User: The target is the molybdate transport system regulatory protein from Hyphomicrobiales: MRALPDRATVRFMPSKLNKAGIRLRVFLDPDFAIGPGKAEILEGIRETGSIAAAGRRMNMSYKRAWLLVDTMNARFQQPLVETSRGGRSQGGARLTETGEQVLAHYRRMEVKAAEAVEEEMREMRALLRDMSEQK

The starting nanobody, numbered sequentially like the target, is: QVQLVESGGGLVQAGGSLRLSCTASGRNAGGYPYAWFRQAPGKEREFLATVGPSGAFRYYMDSVKGRFTISRDKGKNTVYLQMDSLKPEDTAVYYCTALSDFSDEWQYWGQGTQVTVSS

Folding the sequences together gives this model.
Amino acid sequence: MRALPDRATVRFMPSKLNKAGIRLRVFLDPDFAIGPGKAEILEGIRETGSIAAAGRRMNMSYKRAWLLVDTMNARFQQPLVETSRGGRSQGGARLTETGEQVLAHYRRMEVKAAEAVEEEMREMRALLRDMSEQK
Amino acid sequence: QVQLVESGGGLVQAGGSLRLSCTASGRNAGGYPYAWFRQAPGKEREFLATVGPSGAFRYYMDSVKGRFTISRDKGKNTVYLQMDSLKPEDTAVYYCTALSDFSDEWQYWGQGTQVTVSS
Repeated sequence: MRALPDRATVRFMPSKLNKAGIRLRVFLDPDFAIGPGKAEILEGIRETGSIAAAGRRMNMSYKRAWLLVDTMNARFQQPLVETSRGGRSQGGARLTETGEQVLAHYRRMEVKAAEAVEEEMREMRALLRDMSEQK
Repeated sequence: QVQLVESGGGLVQAGGSLRLSCTASGRNAGGYPYAWFRQAPGKEREFLATVGPSGAFRYYMDSVKGRFTISRDKGKNTVYLQMDSLKPEDTAVYYCTALSDFSDEWQYWGQGTQVTVSS
């Protein structure tokens, strides 16, 4: 049996498939990783222009969101997120070129990993218990 | 993997000031966010303030905002808590801590330094 997994319509993956699939934590250093949380906050900043708003979308406190961004900015040669400050600038945030590159690499890794283990995922799901007995 | 040592505690009269220091050592200690907590006898540890690795982001609980200032020395892996306008209610053991990147928890703790504020 082949061919069915390679049909474009059958393999179309909505944006929410990754929430039920695998989750990657990429250790770039023994004490520093990029995982779903860091990737999600980078996307949220790109979409909302605000660190606080990106954090709220994830149910992350203002404090935690800023610490996360500040940590990422400190760990790369160039910051991933820049904020607009100064006398006449409104507050806001955006991804730098480095931030876009990091996010793009991480998302590409997710796609590649999901494709690579597709069969194992199907087989493991077939072993799951029916949750209709839930209490 | 980060070791933390607090210092600078002591006895001070109400209205006085004290500066606590926390020296961090270990691999990439400069890349961690740090915070100060305190614990009074019979109470749970209370978060006070945090500073990001760059030193640019700082956050304070309302109970200490305006009286306490957290800062860090980028080159020395040292975090400070300047405490002004001290009150007897500030009497506690003060702890320095670092936030673990992948546990999202305050995972590394110093042994604490006692601060006693007399009336």

Reply: All structures and effects on binding here are computed predictions, presumably reasonable but not measured.

User: What does G31L in the binder's CDR1 do?

Reply: The modelled interaction gets much stronger. Glycine only grazes target T71 and R75, whereas leucine rests against A74 and R75 on a target helix. The added side chain probably covers nonpolar surface that glycine leaves exposed. This variant becomes the baseline for the next comparison.

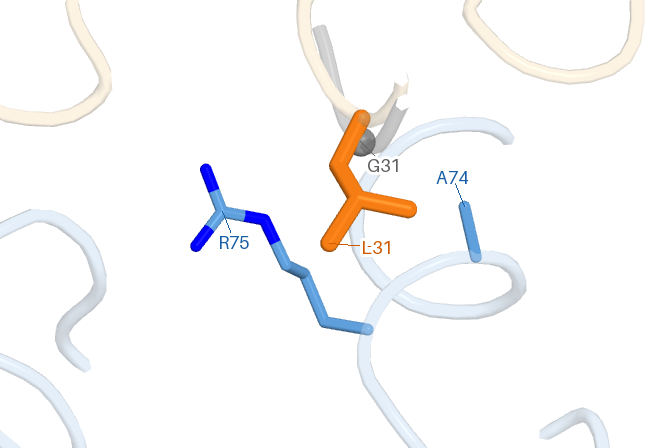
G31L beside target A74 and R75, with the old side chain in gray, the new one in orange and target residues in blue. Dashes in these pictures mark polar contacts in a single prediction; the discussion ignores those that don't recur across predictions.

User: How about L99M with F102V, both in CDR3?

Reply: The pair scores above the baseline and is carried forward. F102 only brushes target R25 and F27, while the smaller valine settles against F27, D31 and F32. Binder position 99 stays in light contact with target L67 and now also R64. Nearby, binder D101 gains a backbone-to-backbone hydrogen bond with target A33 and trades its K38 salt bridge for a backbone hydrogen bond. The loop may sit better, but neither mutation can be credited alone.

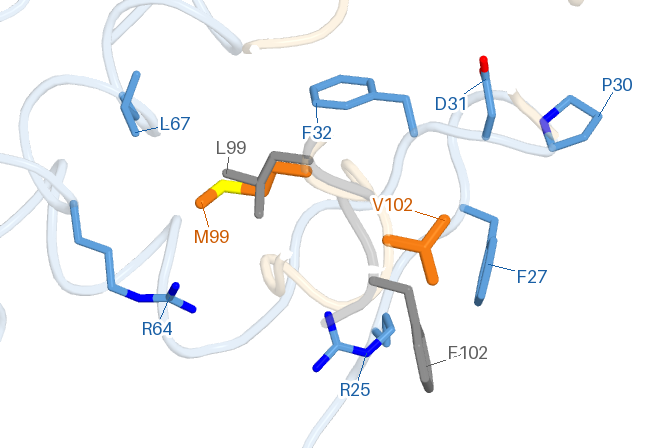
F102V and L99M with target R25, F27, D31, F32, R64 and L67.

User: And V102Y at that same position?

Reply: It is expected to reduce affinity, so valine stays. Tyrosine keeps contact with target F27 and adds a backbone hydrogen bond to R25, but gives up D31 and F32. Binder D101 also reverts to its earlier bonding pattern. Both aromatic residues go with that pattern, which suggests that a ring here changes how the loop lies.

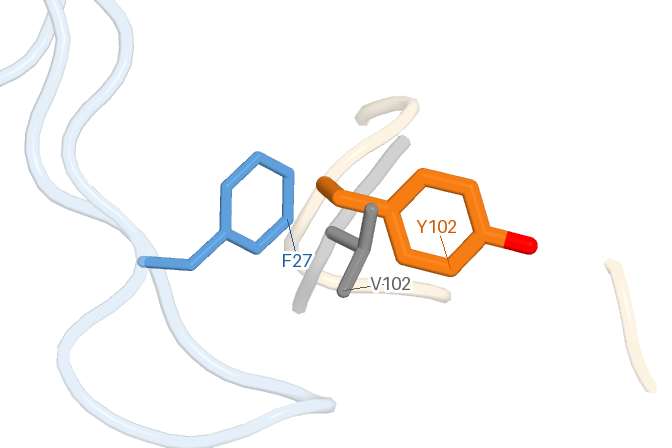
V102Y near target F27, with the old binder laid onto the new pose.

User: What happens with N28Y, D101G and Q107A together?

Reply: The modelled interaction strengthens, and all three enter the baseline. In CDR1, Y28 lies against target D31 where asparagine made a hydrogen bond. In CDR3, G101 keeps the backbone bonds to target A33 and K38 while shedding aspartate's contacts with F32, T71 and R75, including a salt bridge to R75. Binder position 107 has no stable contact either way. Binder Q1 gains a backbone hydrogen bond to target D31, and binder R27 loses its salt bridges to D29 and D31. Those charge pairs appear dispensable, though the source of the gain is unresolved.

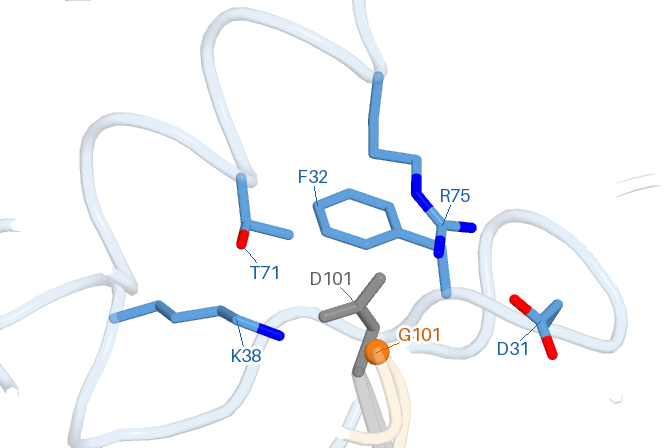
D101G with target D31, F32, K38, T71 and R75.

User: What about Y59Q, V102L and Y108R?

Reply: This variant scores far below the baseline and is dropped. In CDR2, Y59 lies against target Y62 and K63, but glutamine retains only K63. Binder F57 also loses target Y62, and binder T50 loses K63. L102 keeps valine's partners and adds a backbone hydrogen bond to target R25, while R108 loses tyrosine's faint contact with target D31. Thinner packing around Y62 is a plausible cause, but the mutations are not separated.

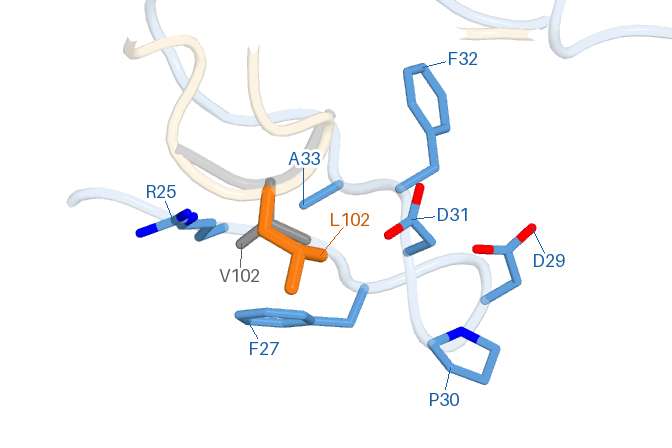
V102L with target R25, F27, D31, F32 and their neighbors.

User: How does W106L in CDR3 fare?

Reply: Predicted affinity falls sharply, so tryptophan is retained. W106 presses against target L67, whereas leucine makes no lasting contact, and binder T50 also loses target K63. The large indole ring seems to reach a hydrophobic spot on the helix that leucine cannot.

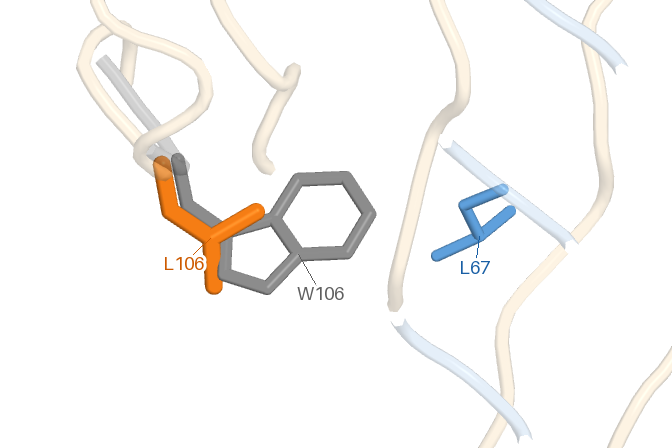
W106L beside target L67.

User: What does Y28E do in CDR1?

Reply: The modelled interaction becomes much weaker, and Y28 stays. Tyrosine leans on target D31, but glutamate finds no steady partner, and the bond from binder Q1 to D31 disappears. Besides removing the ring, this mutation puts a negative charge near target D29 and D31, which probably repel it.

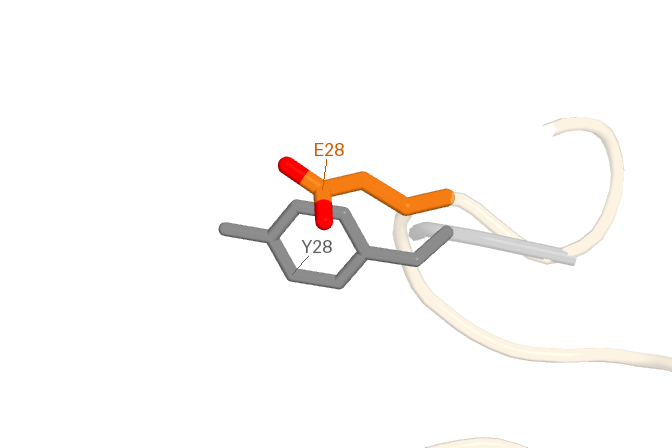
Y28E with the old binder laid onto the new pose and no target residue close enough to draw.

User: And L31F, A56G and S103T?

Reply: The variant scores about level with the baseline, which is kept. F31 covers the same target residues as leucine, A74 and R75. Binder position 56 in CDR2 has no consistent contact before or after, and 103 in CDR3 just skims target R64 in both forms. Position 31 appears to accept either hydrophobic side chain.

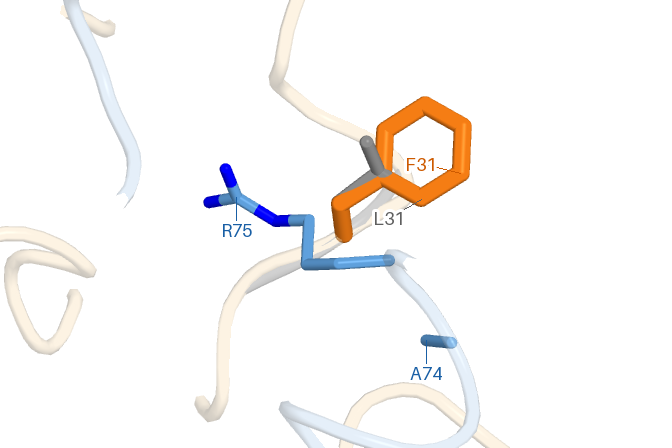
L31F against target A74 and R75, with the old binder laid onto the new pose.

User: What about M99Y in CDR3?

Reply: It is expected to lower affinity and is not adopted. Methionine lightly touches target R64, L67 and L68. Tyrosine hydrogen bonds to R64 and sits against L67, but binder T50 loses L67 and binder S54 loses its hydrogen bonds to target D70. The rigid ring may win its local contacts at the expense of CDR2.

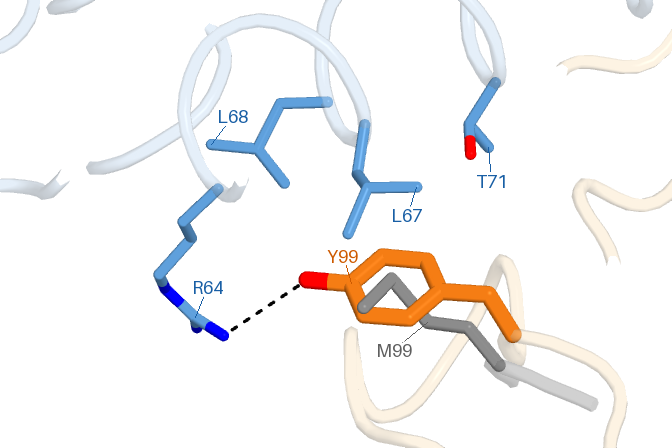
M99Y with target R64, L67, L68 and T71.

User: What comes of P33T in CDR1 with D104Q in CDR3?

Reply: Together they score far below the baseline, and neither is kept. D104 forms a salt bridge with target K38, makes a backbone hydrogen bond to R64 and nestles against L68. Neutral glutamine merely grazes K38 and L68. T33 meets target L67 more fully than proline does, but the pose shifts, and binder Y28, F47 and T50 lose contacts. Losing the charge pair could explain this, although replacing a rigid proline may also contribute.

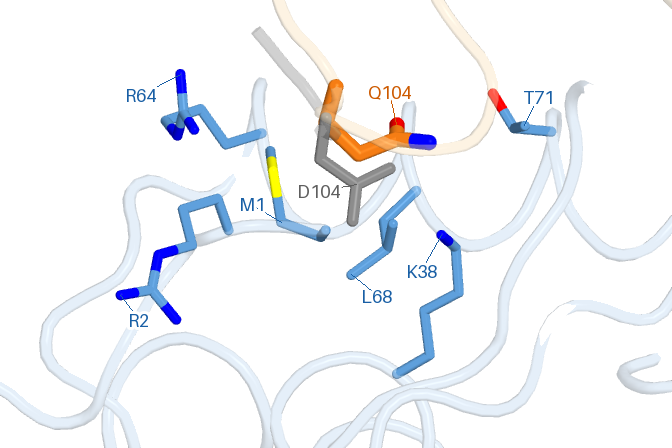
D104Q with target residues including K38, R64, L68 and T71.

User: How about M99V?

Reply: The modelled interaction gets weaker, so methionine remains. The short, branched valine loses the light contacts with target R64, L67 and L68. Binder E105 also loses its salt bridge to R64, and binder S54 its backbone bond to target D70. With tyrosine also scoring lower, this site may prefer a long, flexible side chain.

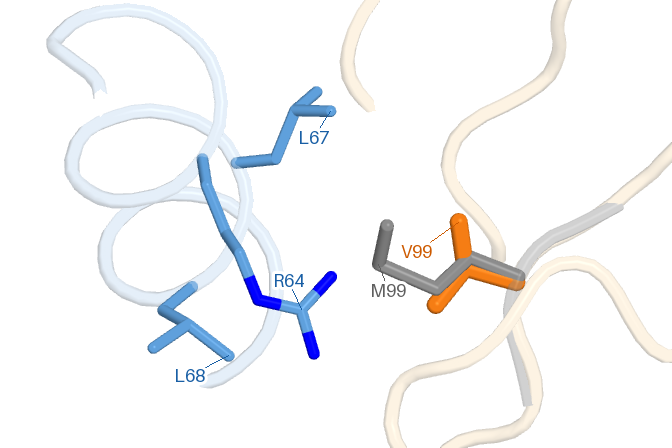
M99V with target R64, L67 and L68.

User: What does P53T in CDR2 do?

Reply: Expected affinity is essentially unchanged, and the baseline keeps proline. P53 sits against target D70, T71 and A74. Threonine gives up T71 and adds hydrogen bonds to D70, but binder S54 loses its own bonds to that residue. The exchange probably cancels out.

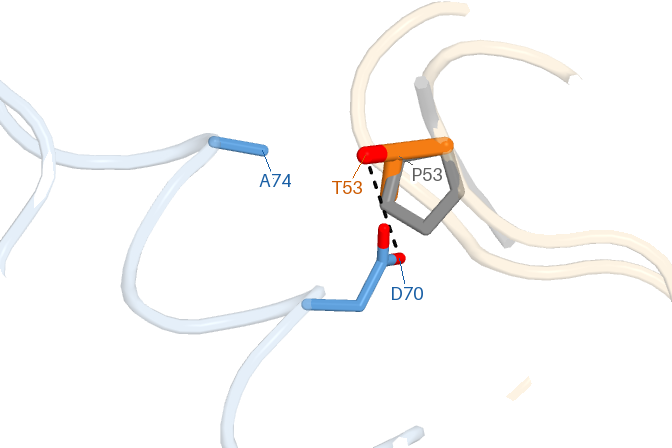
P53T beside target D70 and A74, with the old binder laid onto the new pose.

User: And T50Q, S54V and Y59H, all in CDR2?

Reply: This combination scores below the baseline and is set aside. Q50 keeps target K63 and L67 and adds a hydrogen bond to the K63 backbone. H59 still meets target Y62 and K63. V54 contacts target D70, N73 and A74 and keeps the backbone bond to D70, but lacks serine's hydroxyl bond. Meanwhile, binder F47 loses K63 and binder F57 loses L67. These losses may outweigh the gains, though no single mutation can be blamed.

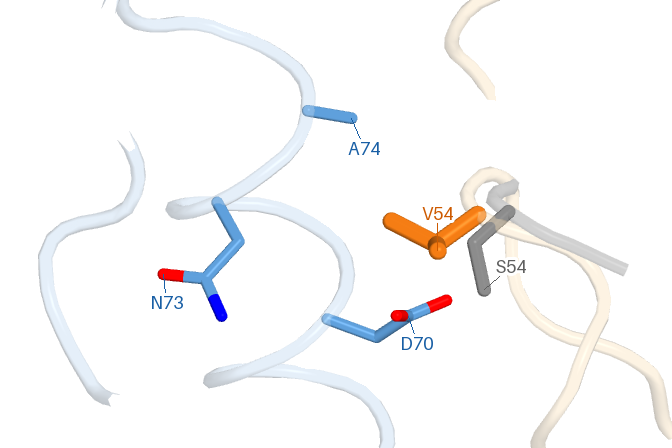
S54V with target D70, N73 and A74, with the old binder laid onto the new pose.

User: What about T50L and G52Y in CDR2, with G101R in CDR3?

Reply: A large drop in affinity is predicted, and the baseline stands. Beforehand, binder T50 contacts target K63 and L67, G52 skims L67 and D70, and G101 makes backbone bonds to A33 and K38. The variant cannot be placed reliably on the target, so there are no new contacts to explain the result. Crowding from large residues replacing glycines is only a guess.

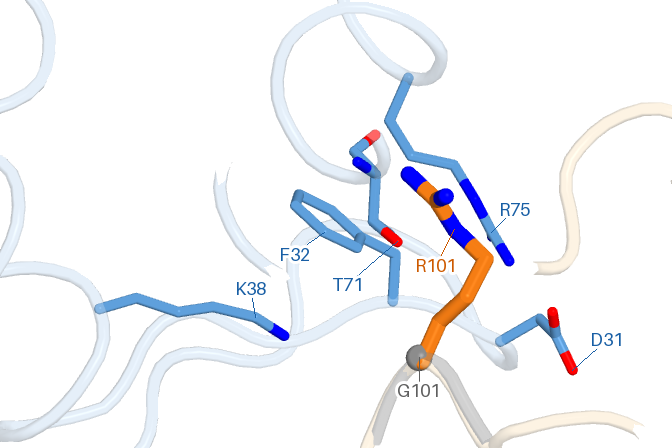
G101R near target D31, F32, K38, T71 and R75, with the variant laid onto the earlier design's pose.

User: What does S103T do by itself?

Reply: The modelled interaction holds about steady, and serine is kept. Either residue only brushes target R64, so the extra methyl group seems to matter little.

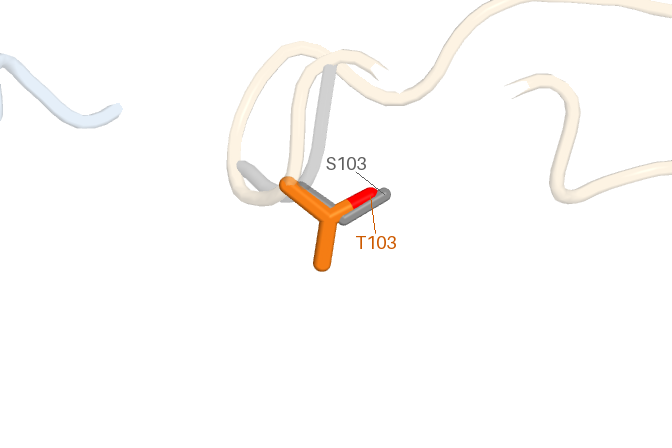
S103T, with no target residue close enough to draw.

User: And G52K?

Reply: It scores far below the baseline and is discarded. Glycine makes only glancing contact with target L67 and D70, while lysine lies against W66 and D70. However, binder S54 loses its hydrogen bonds to D70, and binder T50 loses target K63. Even with a charge opposite to D70, the added bulk probably disturbs how CDR2 fits the helix.

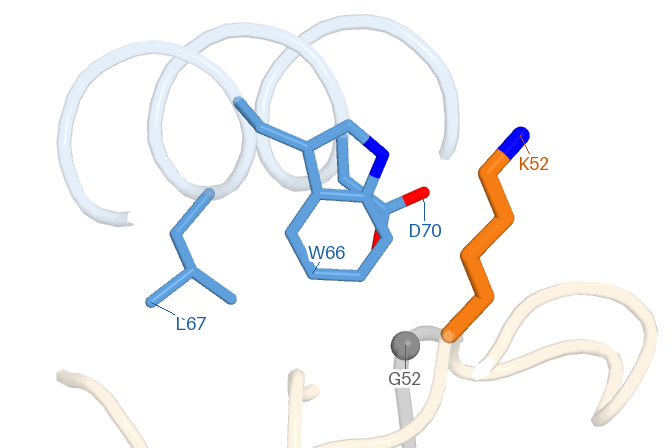
G52K with target W66, L67 and D70.

User: Which design comes out best overall?

Reply: The one carrying N28Y, G31L, L99M, D101G, F102V and Q107A. It scores far above the starting nanobody, and its interface is predicted with confidence: QVQLVESGGGLVQAGGSLRLSCTASGRYAGLYPYAWFRQAPGKEREFLATVGPSGAFRYYMDSVKGRFTISRDKGKNTVYLQMDSLKPEDTAVYYCTAMSGVSDEWAYWGQGTQVTVSS

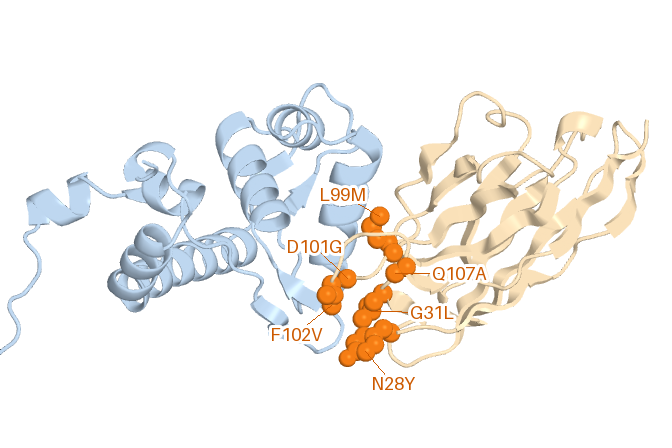
The final complex, with the target in pale blue, the binder in pale orange and side chains that differ from the start as orange spheres.

User: So what does this target want from a binder?

Reply: The predictions favor hydrophobic cover along the target's helical face. The clearest cases are a nonpolar side chain such as leucine at binder position 31, against target A74 and R75, and tryptophan at 106, against L67. Binder F57 and Y59 add aromatic packing around target Y62 and K63.

Along target F27 to A33, they favor binder tyrosine at 28, a compact valine at 102 and backbone bonding from 101, where glycine suffices. The favored polar contacts pair binder D104 with target K38, E105 with R64, and S54 with D70, although no variant isolates their value. Flexible methionine is preferred at binder position 99, as is glycine at 52, while 53 and 103 tolerate threonine.

In the binder, the predictions argue against an acidic residue at 28, bulk at 52, tyrosine or valine at 99, tyrosine at 102 and shrinking 106 to leucine. They also tend to disfavor new local contacts that cost CDR2 its hold on target K63, L67 and D70.